Amino acid replacements in a minibinder against a DUF4325 domain-containing protein from Methanomassiliicoccales

Target sequence: MSIYNEMEFDIGDHLSEDLATRNGASRFFELIESSRADMVVINFEKVQSITRSFADEYIKCKRASSMTIREENVPTNVRKMLEIVSASVEKKQVVNIEELNISPL

Starting binder sequence: GEIIVKVNGEEFVVEVEEEENEATFTFYLNNIEFTITIDKDGLVDDTTPEDAELTEEEEQILSELVKQLRRYFFEYILRR

All structures and binding outcomes described here are computed predictions, and none comes from an experiment.

Design 1. Making the replacements V44I+E50D+S63D in the starting binder lowers predicted binding to the target. On binder strand 5, I44 keeps the backbone hydrogen bond to target R52 and the contact with T51, and also reaches S49. The shorter loop residue D50 retains a salt bridge to target R22 but loses the one to K60. In helix 1, D63 lies against target S16 and hydrogen bonds to the backbone of A20, whereas serine bonded to that of D18. Binder L43 also loses contact with target K80. The lost contacts may outweigh the new ones, but no single replacement can be blamed. The starting binder remains the template, meaning the best design so far, on which the next is built and against which it is judged.

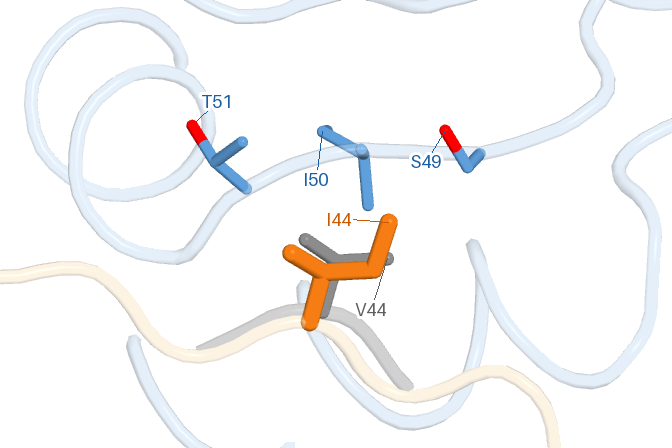
V44I beside target S49, I50 and T51, with the old side chain in gray, the new one in orange and target residues in blue. The close-ups each come from a single predicted structure, whose polar contacts are dashed; the description keeps to bonds found in a majority of the models.

Design 2. According to the prediction, the K6T+V44I+E59I variant binds the target better than the template. Position 6, on strand 1, makes no lasting target contact, and I44 keeps the valine's interactions. In helix 1, I59 rests against target N23, giving up the glutamate's hydrogen bond to it, salt bridge to R27 and contact with T21. Binder L54 now meets target T21 and N23, and V66 meets A20, although E50 loses its bridge to K60. Closer nonpolar packing plausibly more than repays the lost polar bonds, but the credit belongs to the set. All three replacements enter the template.

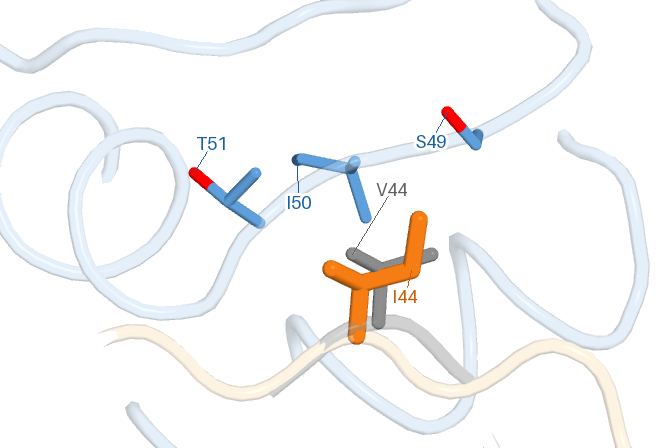
V44I with target S49, I50 and T51.

Design 3. The replacement modeled here is E2R, and it appears to leave binding unaffected. Neither side chain at this strand 1 position holds a contact with the target, which probably explains why reversing the charge matters so little. The template keeps E2.

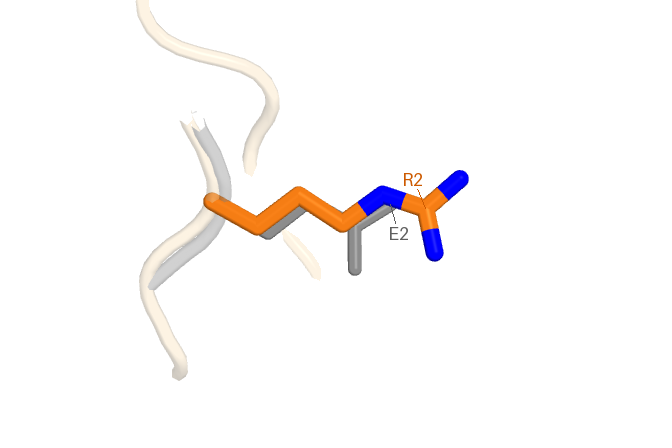
E2R, with no target residue close enough to be drawn.

Design 4. The binder with S63D is expected to bind more avidly than the template. The serine's hydrogen bond to the backbone of target D18 gives way to one with the backbone of A20, and the aspartate fits against S16 and D18. One helical turn along, binder K67 gains a salt bridge to target E17. A carboxylate is a good acceptor for a backbone NH, which may be why it suits this loop despite the acidic residues nearby. The same replacement was part of the unfavorable design 1, so a combination can hide a useful change. D63 joins the template.

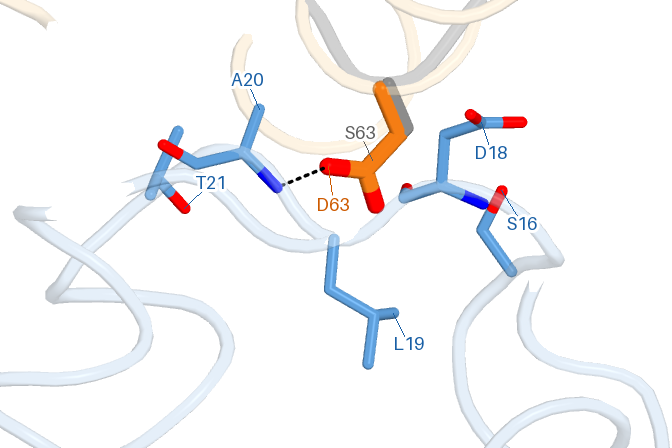
S63D beside the target segment from S16 to T21.

Design 5. Carrying I44V+I59E+D63S, the binder is predicted to bind worse than the template. These reversions leave T6 as the only difference from the start. E59 recovers its polar bonds to target N23 and R27, but V44 no longer reaches S49, and S63 returns to the D18 backbone. The contacts of binder L54 with target T21 and N23, and of V66 with A20, disappear. The restored salt bridge apparently cannot make up for these losses, and the template stands.

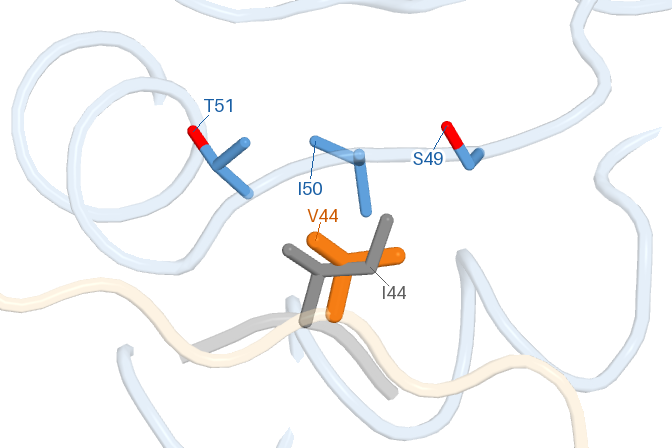
I44V with target S49, I50 and T51.

Design 6. If D41L+I44T+D63V is introduced, computed binding goes down. Loop position 41 only grazes target N77 with either side chain. T44 preserves the backbone bond to target R52 but loses S49, and V63, whose side chain cannot hydrogen bond, sits loosely by S16, D18 and A20. Binder L43 parts from target N77, and L54 from T21 and N23, while R70 gains a salt bridge to E17. Losing the aspartate at 63 is a likely contributor, given design 4, though it is not isolated here. None of the three is kept.

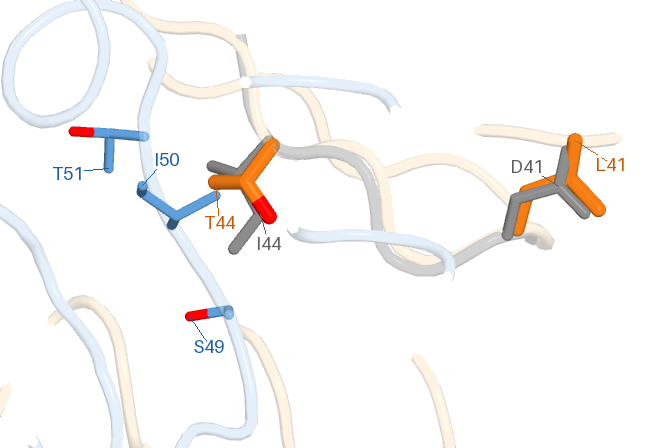
I44T and D41L, with target S49, I50 and T51 drawn and the old binder laid onto the new pose.

Design 7. The prediction has the I59A variant binding less well than the template. Alanine touches target T21 in place of N23. Binder L54 trades its packing against target N23 for a backbone hydrogen bond, and D63 loses contact with D18. A methyl group seems too small to fill the space beside N23 and support the neighboring contacts. I59 is retained.

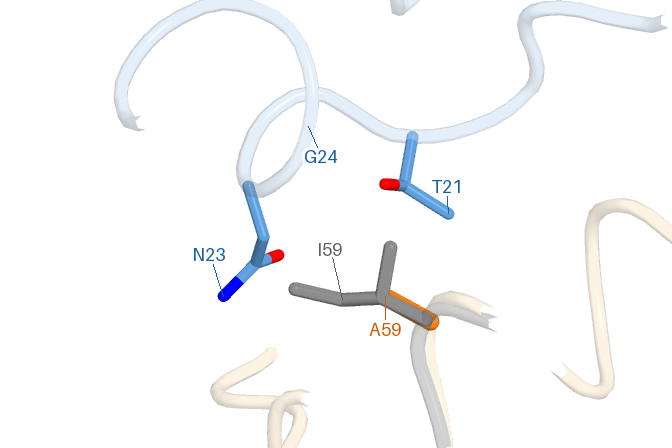
I59A with target T21, N23 and G24.

Design 8. Modeling G42S+L43I+R70N suggests severely impaired binding. On strand 5, S42 touches target N77 but lacks the glycine's backbone hydrogen bond to it. I43, branched closer to the backbone than leucine, only brushes N77, K80 and M81. In helix 1, the short, neutral N70 loses the arginine's salt bridge to target D18 and its contact with Q48. Binder I44, V66 and K67 also shed contacts with target S49, D18 and E17, respectively, although V66 picks up T51. Weakening separate parts of the interface at once may explain the size of the drop. The template is unchanged.

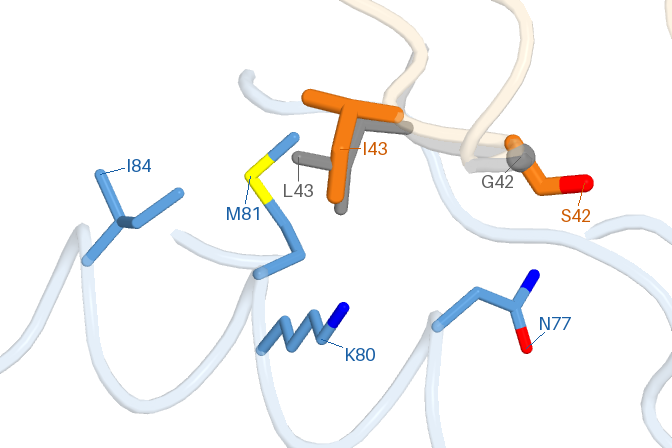
L43I and G42S with target N77, K80, M81 and I84.

Design 9. With E50D, the binder should bind about as avidly as the template. The template's glutamate lies along target R22 and pairs with K60, while the aspartate pairs with R22 instead. Either acid apparently finds a partner in this basic patch, and E50 stays. Each replacement of design 1 has now been tolerated or favored in another setting, so that result may reflect their combination or the starting background.

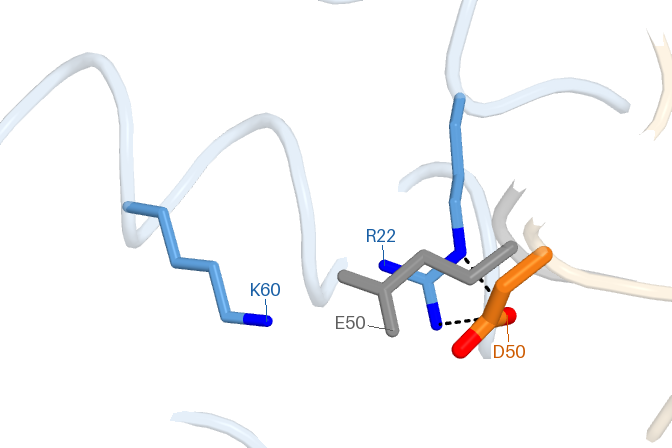
E50D with target R22 and K60.

Design 10. The binder carrying L54Q+E56A+K67E has weaker predicted binding than the template. In the loop, Q54 stays against target N23 and forms a backbone hydrogen bond with it, but loses T21. In helix 1, A56 gives up the glutamate's salt bridge to target R27, and E67 loses the bridge to E17 while placing a negative charge beside D18. Poorer charge matching at both sites is a reasonable explanation, although the individual effects cannot be separated. The set is discarded.

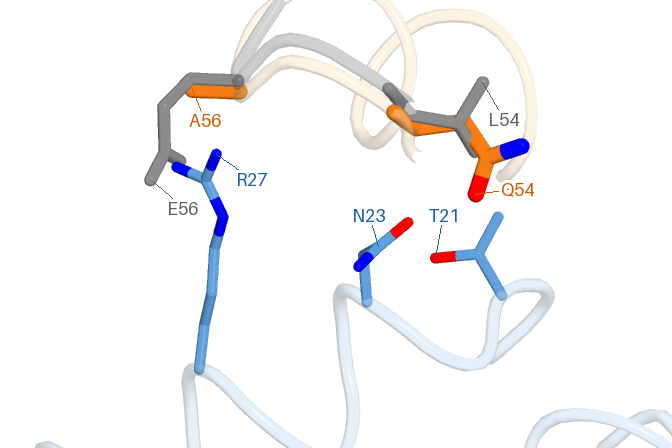
L54Q and E56A with target T21, N23 and R27.

Design 11. Making L62Y+K67Y+R70K sends predicted binding sharply down. The variant cannot be placed on the target with confidence, so its contacts are unknown. In the template, these helix 1 positions supply the contact of L62 with target T21 and the salt bridges of K67 to E17 and R70 to D18. Bulky tyrosines may crowd the target loop, and lysine may not reproduce the arginine's bonding geometry. The template is retained.

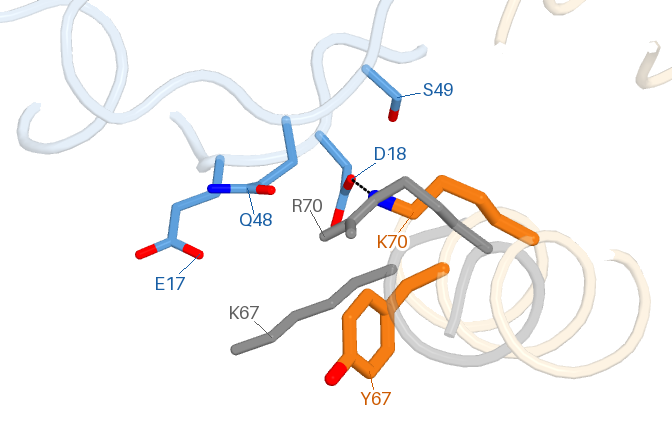
R70K and K67Y with target E17, D18, Q48 and S49.

Design 12. By the prediction, the K67N variant binds no differently from the template. Asparagine loses the salt bridge to target E17 but stays against D18 and hydrogen bonds to it, while binder R71 takes over the pairing with E17. This compensation suggests that position 67 need not be positive when a neighbor can supply the charge. K67 is kept.

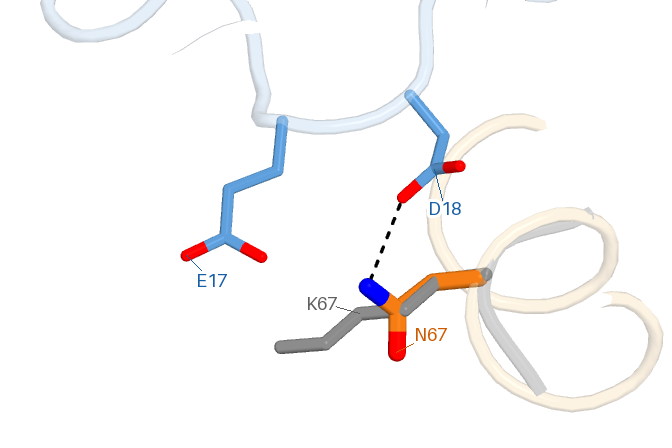
K67N with target E17 and D18.

Design 13. The next replacement, E19L, appears in the model to have no effect on binding. This strand 2 position has no persistent target contact as either residue. A backbone hydrogen bond appears elsewhere, between binder A52 and target N23, without an evident benefit. The template keeps E19.

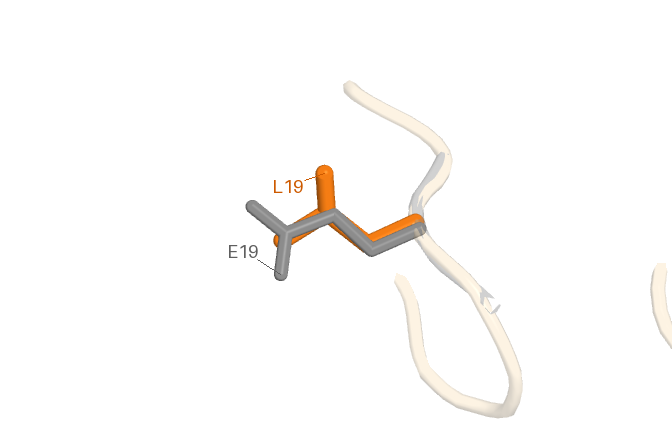
E19L, with no target residue near enough to be shown.

Design 14. The binder with A52M should bind with much the same strength as the template. Both side chains at this loop position make only glancing contact with target N23, so the longer methionine seems to find no additional surface to cover. It is not adopted.

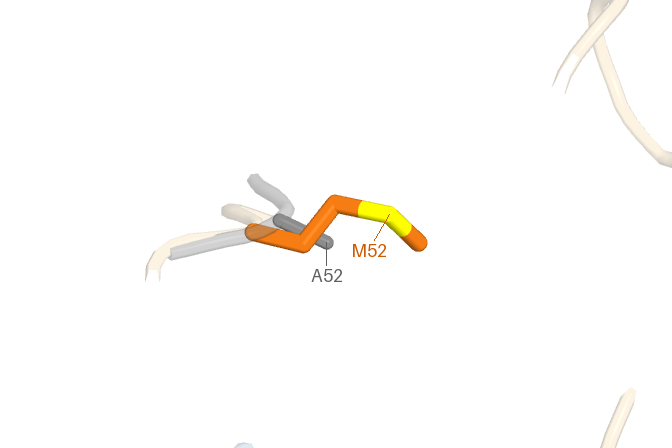
A52M, with no target residue within drawing range.

Design 15. Carrying D46K+E56Y+R70I, the binder is predicted to bind far worse than the template, and no reliable complex emerges. In the template, D46 on strand 5 hydrogen bonds to target S53 and to the backbone of R52 and S53, where a helix begins. An aspartate suits the exposed NH groups of a helix start, and lysine cannot accept their hydrogen bonds. The other replacements remove the charges that pair binder E56 with target R27 and binder R70 with target D18. Any of these losses could contribute, and none of the replacements is kept.

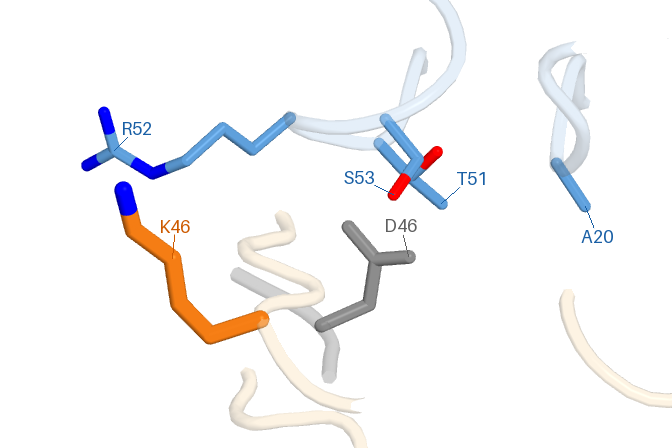
D46K with target A20, T51, R52 and S53, the variant being laid onto the earlier design's pose.

Design 16. With D41I+E50Q+I59V in place, modeled binding falls. I41 remains at the fringe, near target N77 and K80. The neutral Q50 still lies along target R22 but forms no salt bridge to K60, and the smaller V59 still touches N23. Binder L43 loses target N77, and D63 loses D18, as it did with I59A. The missing charge and the reduced bulk are both plausible causes. The template stands.

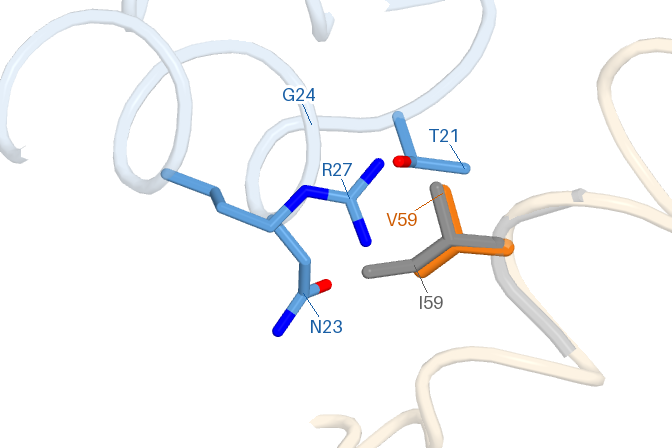
I59V with target T21, N23, G24 and R27.

Design 17. According to the prediction, the L62R variant binds far worse than the template, with no dependable binding orientation. The template's leucine extends from helix 1 to target T21. A long, charged arginine probably fits poorly in that space and may be repelled by target R22. This single replacement suggests that L62Y could have contributed to the drop in design 11. L62 stays.

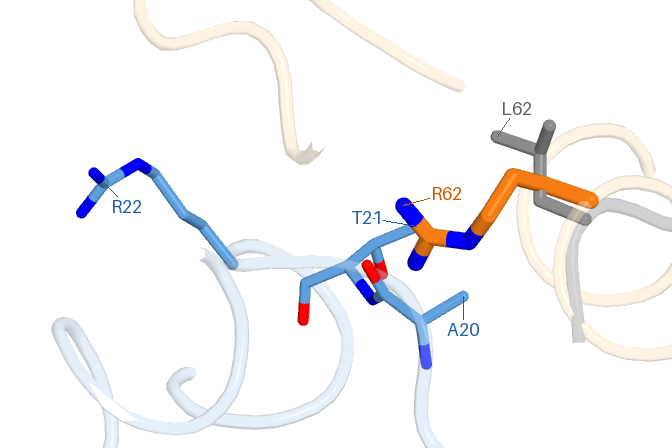
L62R with target A20, T21 and R22, the variant being laid onto the earlier design's pose.

Design 18. Modeled alone, I32Y appears to leave binding as it is. Neither residue at this strand 4 position engages the target consistently, so the aromatic ring adds nothing evident to the interface. The template keeps I32.

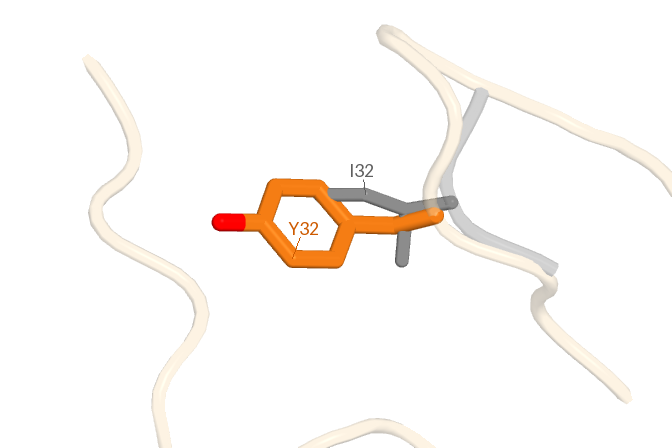
I32Y, with no target residue close enough to appear.

The best binder overall is design 4, which carries K6T+V44I+E59I+S63D. Its interface is predicted with confidence, and its computed binding is better than that of the starting binder.

Final binder sequence: GEIIVTVNGEEFVVEVEEEENEATFTFYLNNIEFTITIDKDGLIDDTTPEDAELTEEEIQILDELVKQLRRYFFEYILRR

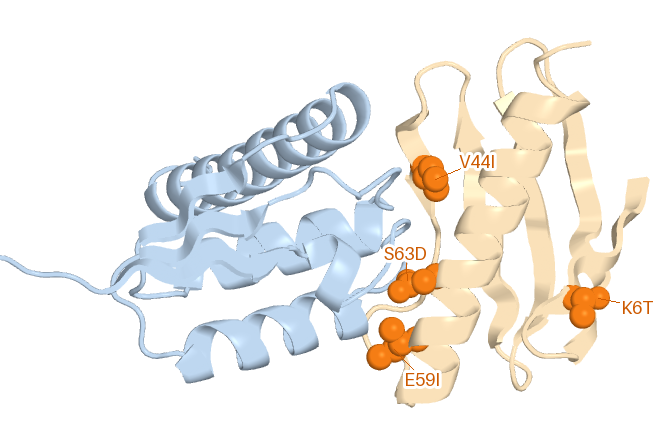
The final complex, with the target in pale blue, the binder in pale orange and side chains that differ from the start as orange spheres.

The predictions favor a binder that grips this target with strand 5 and helix 1. On the strand, G42 bonds through its backbone to target N77, L43 covers N77 and M81, and I44 lies over S49 and T51 while pairing with the R52 backbone. Binder D45 forms a salt bridge with target R52, and D46 accepts hydrogen bonds at the start of that helix. The evidence for these side chains comes from their contacts and from combined replacements.

Around target A20, T21 and N23, the models favor aliphatic side chains at binder positions 54, 59, 62 and 66. Single replacements support isoleucine over alanine at 59, leucine strongly over arginine at 62, and aspartate over serine at 63, where it bonds to the target A20 backbone. Complementary charges surround this patch: an acid at 50 for target R22 or K60, E56 for R27, R70 for D18, and lysine at 67 for E17, with asparagine a tolerated alternative.

The predictions argue against arginine at 62 and alanine at 59 and, less directly, against an acid at 67, disturbing G42 and L43, or replacing D46 or R70. Every variant lacking R70 is predicted to bind far worse, though each carries other changes too. The replacements tried at positions 2, 19, 32 and 52, away from the interface or at its edge, offer no predicted gain.